# Designing a nanobody against a Pseudomonas response regulatory domain-containing protein

Target sequence, possibly a single domain of the protein: MKPRSLDIQRQILVLEDDPRQRELLTEILTEQGLNVVAVASSDDALAHMDTRGSDTKLVIADVNVPGMLDGLAFAQLAAASWPTVPFIIISGYIDQDLAILPRRAAFLPKPWGVDDLCQLVENLLPRR

Starting nanobody, numbered sequentially along the chain: EVQLVESGGGLVQAGGSLRLSCVASGILVSELGLAWYRQPPGNERDWVATIYQRYIAYADSVKGRFTVSRDNAKNTLYLQMNSLEPEDTATYYCWDEKNKIWGQGTLVTVSS

A model of the two together, with the target as the first chain:
Amino acid sequence: MKPRSLDIQRQILVLEDDPRQRELLTEILTEQGLNVVAVASSDDALAHMDTRGSDTKLVIADVNVPGMLDGLAFAQLAAASWPTVPFIIISGYIDQDLAILPRRAAFLPKPWGVDDLCQLVENLLPRR
Amino acid sequence: EVQLVESGGGLVQAGGSLRLSCVASGILVSELGLAWYRQPPGNERDWVATIYQRYIAYADSVKGRFTVSRDNAKNTLYLQMNSLEPEDTATYYCWDEKNKIWGQGTLVTVSS
């Protein structure tokens, strides 16, 4: 069964520095028919958004990543420049950060399950 | 050694304005992700704004009223605060995103 053209155009940016977690997220999302671009640092994530931000339909960012910004600071800046892009923020401890999230954001606490990840993606990624 | 020193806080009436300064040493403000946070009395620190390169973001509660800027010649980050409300009363902190360094804070009190 060939992929649907809309799913090919539904690009997901994944910001995760752990190569095993990055590969796992990529595999899960690709099995859902999504086009995944995965980066290991906030600087690479910003560079991607500078060139492909209009094509990006969802960002999944681990808070604890290397670069000039952590993943939450990256998400805040990116959401200001691309306000229609939804975010999933992955973190171990997030109760205070909920008050400063971008408007279209959700937390996915660690440890996360595949079903919870996929549910958030469906909730944030529908055509609207 | 990286240091951030805030100044410009004080008492102001609701509807008034203040400009806060954050003077950096040991680093160049032009090269960093820098942020303003504030801590209302008896509460946790809240994010206010972040600037990095051409990107600037503001918390919804201050958008349109507060403006972040830099003066590279003075190595200083500014927070221009207009249309102040009593809810803006807090100690304001400058934060270096990379080096994880806070300034000492400057108190802003907005009276009704």

Every structure here was predicted, and every effect on binding is a computed judgment of the modelled interface rather than a measurement.

## T50K

The first candidate, T50K in the nanobody's CDR2, had stronger predicted binding than the starting design. Threonine had rested against the target's L77, and lysine kept that contact while also reaching A73 and Q76. No salt bridge appeared, so the benefit probably came from lysine's long hydrocarbon stem covering more of the helix. This design became the incumbent, the one to beat.

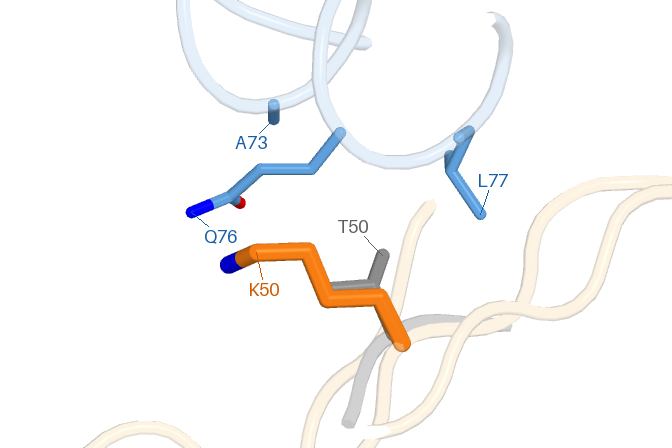
T50K beside the target's A73, Q76 and L77, with the old side chain in gray, the new one in orange and target residues in blue. Throughout, dashed lines are the polar contacts of just the one model drawn; the text counts only contacts that most of the models share.

## Y55M

Swapping Y55 in CDR2 for methionine was predicted to destabilize the complex severely. Tyrosine had done two jobs, nestling against the target's L46, L77 and W82 and hydrogen bonding to its D50. Methionine is hydrophobic but has neither ring nor hydroxyl, and the candidate could not be placed on the target with confidence.

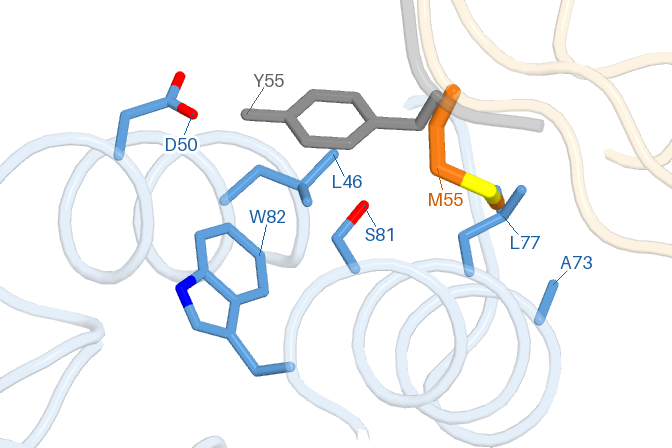
Y55M laid onto the earlier pose, with the target's L46, D50, A73, L77, S81 and W82.

## K98S

With K98S in CDR3, predicted binding was weaker. Like lysine, serine touched the target's M68, and it even added a hydrogen bond to that residue's backbone. Elsewhere, however, the nanobody's K50 lost contact with the target's A73. The new bond apparently did not make up for what lysine had offered.

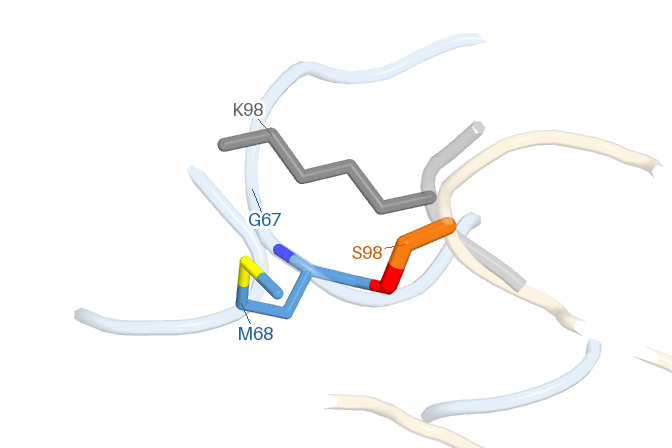
K98S near the target's G67 and M68.

## E31M

E31M, in CDR1, made predicted binding much weaker and left no reliable pose. Glutamate had only grazed the target's M68, so its contacts do not explain a loss this large.

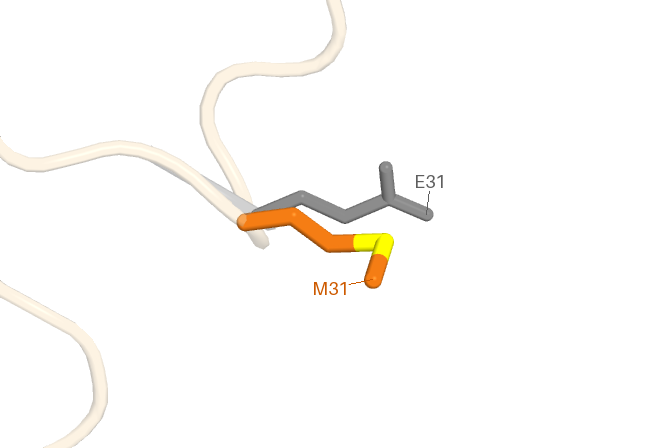
E31M laid onto the earlier pose, with no target residue close enough to draw.

## E97Q

The CDR3 swap E97Q was predicted to destabilize the complex. Glutamate had leaned on the target's L69 while sitting close to D70, another negative charge. Glutamine would remove that repulsion with little change in shape, yet its binding arrangement was uncertain. Whatever glutamate contributed seems to have outweighed the unfavorable neighbor.

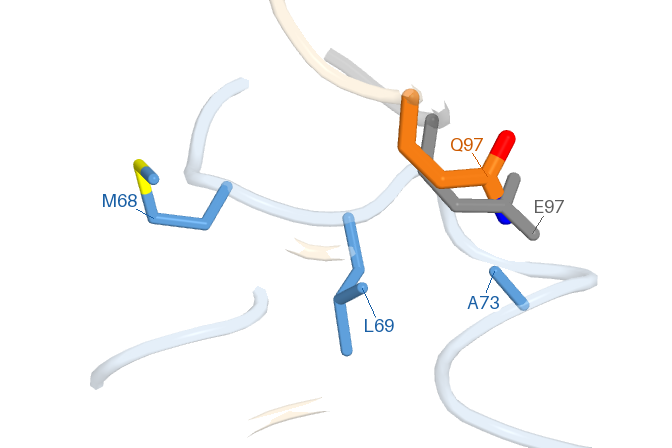
E97Q with the target's M68, L69 and A73.

## R54Q

Predicted binding weakened when R54 in CDR2 became glutamine. Arginine had formed a salt bridge with the target's D50, whereas the neutral replacement hardly reached it. Losing the charge pair was the likely cost.

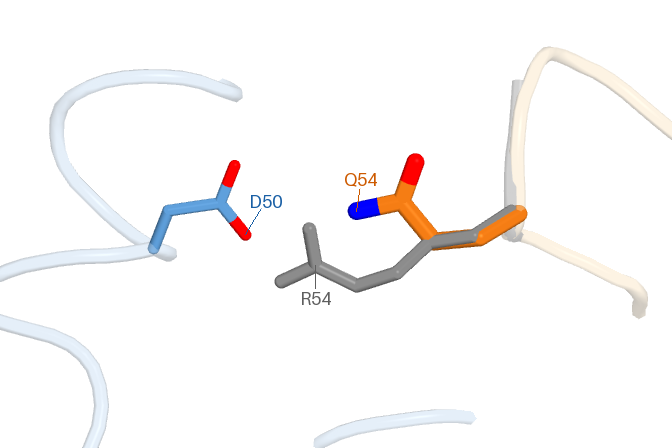
R54Q beside the target's D50.

## L32N

In CDR1, L32N was predicted to stabilize the complex. Leucine and asparagine both lay against the target's M68, and no new hydrogen bond appeared, so the contacts leave the gain unexplained. The candidate took over as incumbent, carrying T50K and L32N.

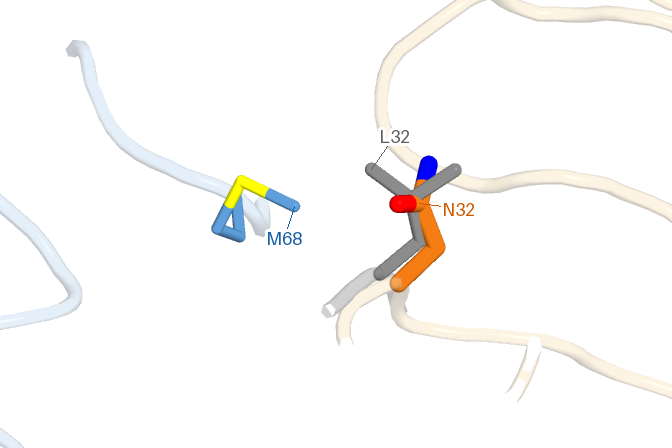
L32N beside the target's M68.

## A57I

Predicted binding was far weaker with A57I in CDR2. Alanine's methyl group had sat against the target's L77, while the isoleucine candidate had no dependable pose. There may be too little room against this helix for a larger, branched side chain.

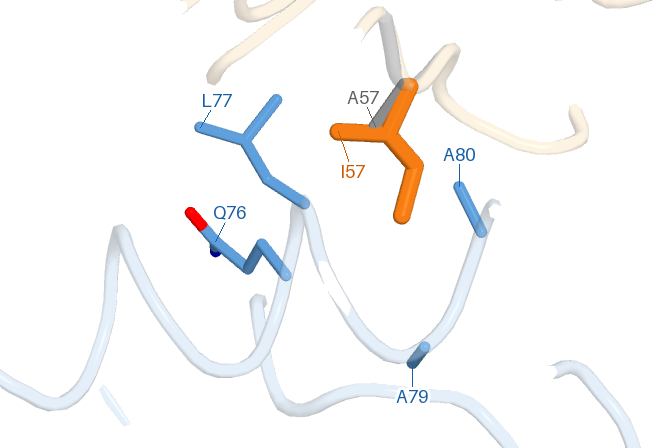
A57I laid onto the earlier pose, with the target's Q76, L77, A79 and A80.

## Y55T

Y55T in CDR2 sharply weakened predicted binding, and the nanobody's placement became uncertain. Threonine has a hydroxyl, as tyrosine does, but holds it close to the backbone. It was probably too short to reach the target's D50 or to cover L46, L77 and W82 as the ring had.

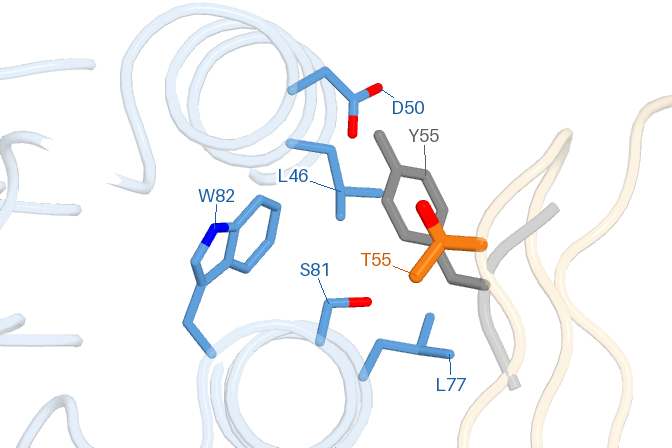
Y55T with the target's L46, D50, L77, S81 and W82.

## R54K

Lysine in place of R54 gave stronger predicted binding. This CDR2 swap preserved the salt bridge to the target's D50 that glutamine had lost, supporting the idea that positive charge matters here. The contacts do not show why lysine outdid arginine. R54K joined T50K and L32N in the new incumbent.

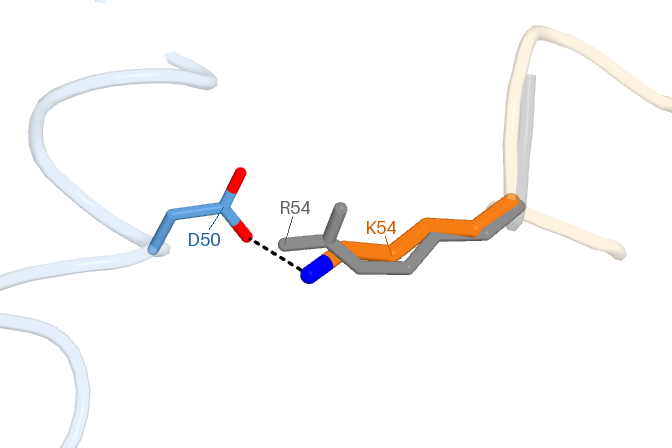
R54K beside the target's D50.

## E97D

Shortening E97 in CDR3 to aspartate was predicted to destabilize the complex. The side chain still met the target's L69, but contacts shifted elsewhere. The nanobody's Y52 picked up the target's L77, while its N32 lost M68 and its Y55 lost W82. Since keeping only the length or only the charge had each fallen short, this position may need both.

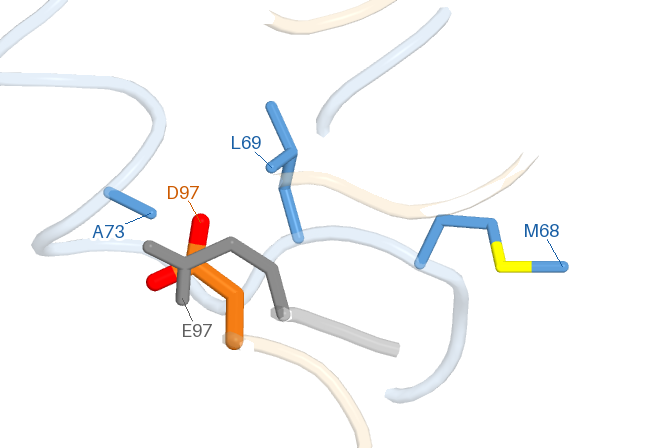
E97D with the target's M68, L69 and A73.

## K98Y

K98Y in CDR3 left predicted binding weaker than the incumbent's. Tyrosine kept lysine's contact with the target's M68 and added one with G67. As with serine, an extra interaction brought no benefit. Both swaps removed a positive charge, which may be useful near a target loop that carries D70, although K98 formed no salt bridge.

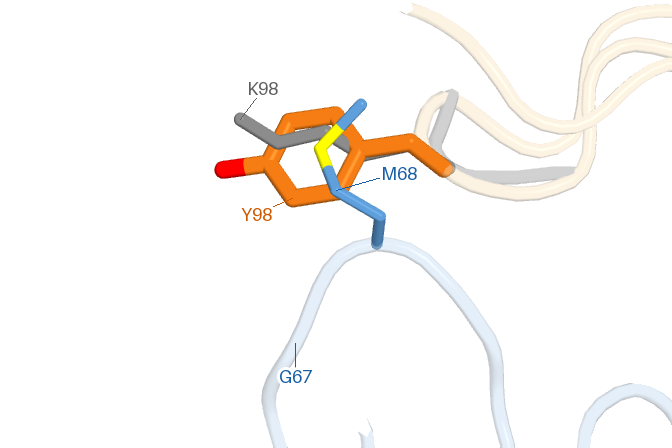
K98Y near the target's G67 and M68.

## Y52F

The CDR2 swap Y52F weakened predicted binding. Phenylalanine retained the ring's contacts with the target's L46, M68 and L69 but lost tyrosine's hydrogen bond to D43. Because the two side chains differ only by a hydroxyl, that bond was very likely contributing.

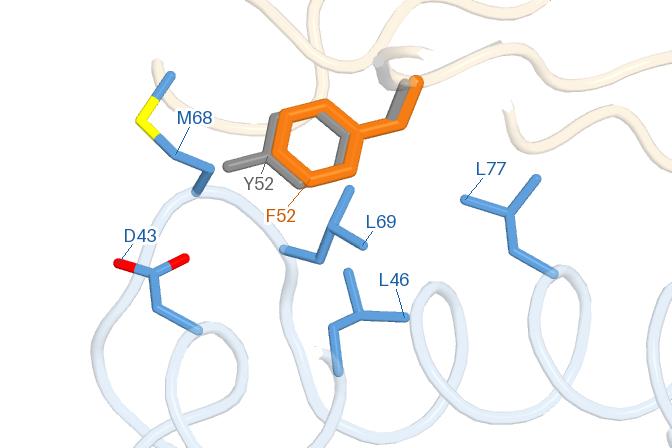
Y52F among the target's D43, L46, M68, L69 and L77.

## I56V

Predicted binding was essentially unchanged by I56V in CDR2. Both side chains only brushed the target's L77 and A80, so trimming a carbon presumably removed little of use. The incumbent kept its isoleucine.

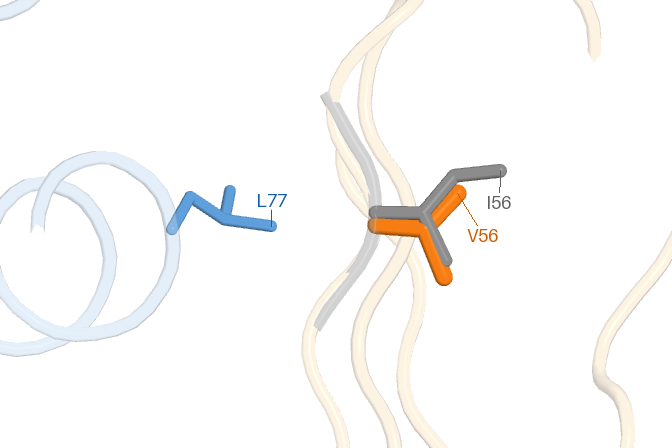
I56V near the target's L77.

## Y52N

Asparagine in place of Y52 was predicted to destabilize the complex greatly, and no trustworthy pose emerged. Although it can form hydrogen bonds, it lacks the reach and broad face with which this CDR2 tyrosine had met the target's D43, L46, M68 and L69. The milder loss with phenylalanine suggests that the ring supplied the foundation and the hydroxyl added to it.

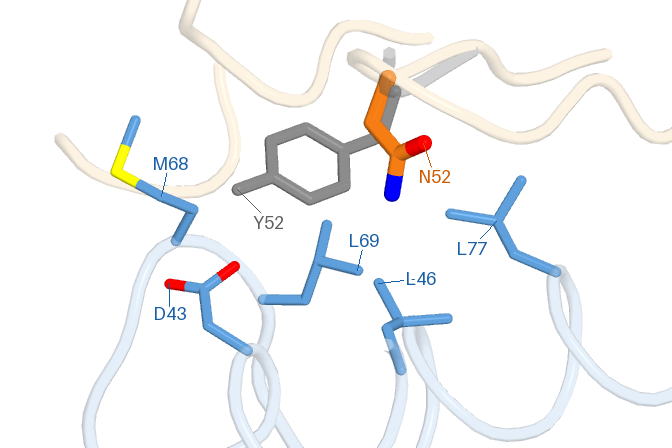
Y52N laid onto the earlier pose, with the target's D43, L46, M68, L69 and L77.

## N32A

N32A in CDR1 made no appreciable difference to predicted binding, even though alanine scarcely touched the target's M68, which asparagine had rested against. The earlier gain at this position may therefore have owed more to removing leucine than to anything asparagine did. The incumbent kept N32.

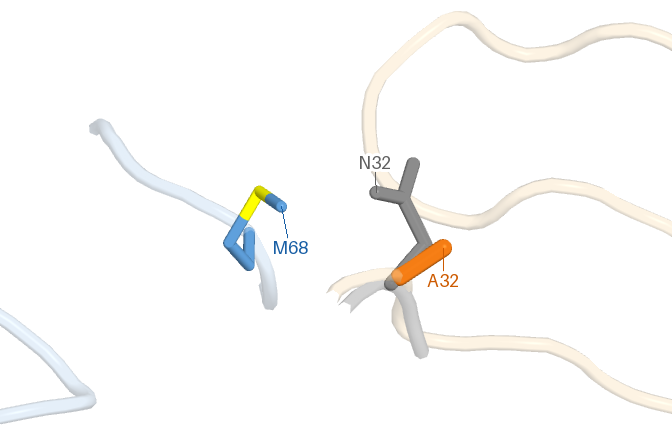
N32A beside the target's M68.

## Y55L

With Y55L in CDR2, predicted binding fell steeply. Leucine still touched the target's L46 and L77, but it lost both the contact with W82 and the hydrogen bond to D50. The nanobody's neighboring K54 also lost its salt bridge to D50. Tyrosine may thus have helped position the loop as well as making contacts of its own.

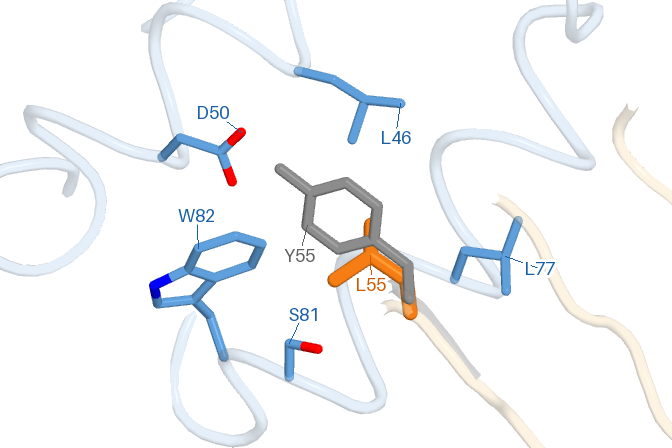
Y55L with the target's L46, D50, L77, S81 and W82.

## The final design

The best design overall combined L32N, T50K and R54K. Its predicted binding was much stronger than that of the starting nanobody, though confidence in the modelled interface was only moderate.

Final sequence: EVQLVESGGGLVQAGGSLRLSCVASGILVSENGLAWYRQPPGNERDWVAKIYQKYIAYADSVKGRFTVSRDNAKNTLYLQMNSLEPEDTATYYCWDEKNKIWGQGTLVTVSS

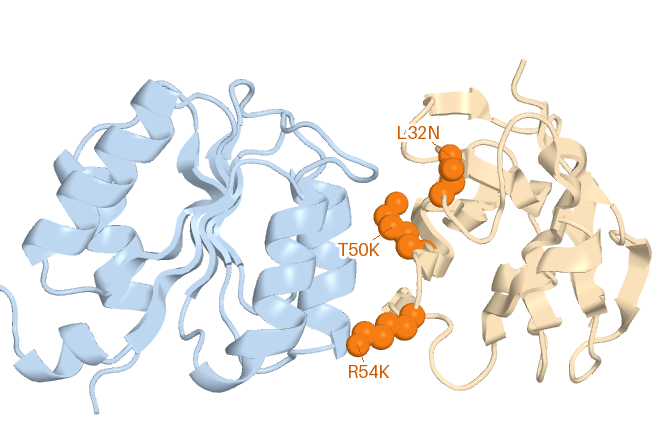
The whole final complex, with the target in pale blue, the nanobody in pale orange and the side chains that differ from the start as orange spheres.

## What this target wants from a binder

The predictions favored an interface carried by CDR2, with tyrosines at nanobody positions 52 and 55. Each laid its ring on hydrophobic target residues and offered its hydroxyl to an aspartate. Y52 covered L46, M68 and L69 and bonded to D43, while Y55 covered L46, L77 and W82 and bonded to D50. Every non-aromatic replacement tried at either position was very costly, and even phenylalanine at 52 fell short.

Around that pair, the models preferred a positive charge at 54, ideally lysine, to meet the target's D50. They also favored lysine over threonine at 50, stretched along the target's Q76 and L77, and alanine over the bulkier isoleucine at 57.

In CDR3, the predictions favored keeping E97 against the target's L69 and K98 against its M68. The nanobody's K100 formed a salt bridge with the target's D70 in the final model, but was never varied. In CDR1, glutamate was strongly preferred to methionine at 31. There was more freedom at 32, where asparagine beat leucine and alanine did about as well as asparagine, and at 56 in CDR2, which accepted valine.

Above all, the predictions argued against giving up either tyrosine, neutralizing position 54 or crowding position 57. They also cautioned against judging a swap by one interaction, since adding a hydrogen bond at 98 and removing a repulsive charge at 97 both came with weaker predicted binding.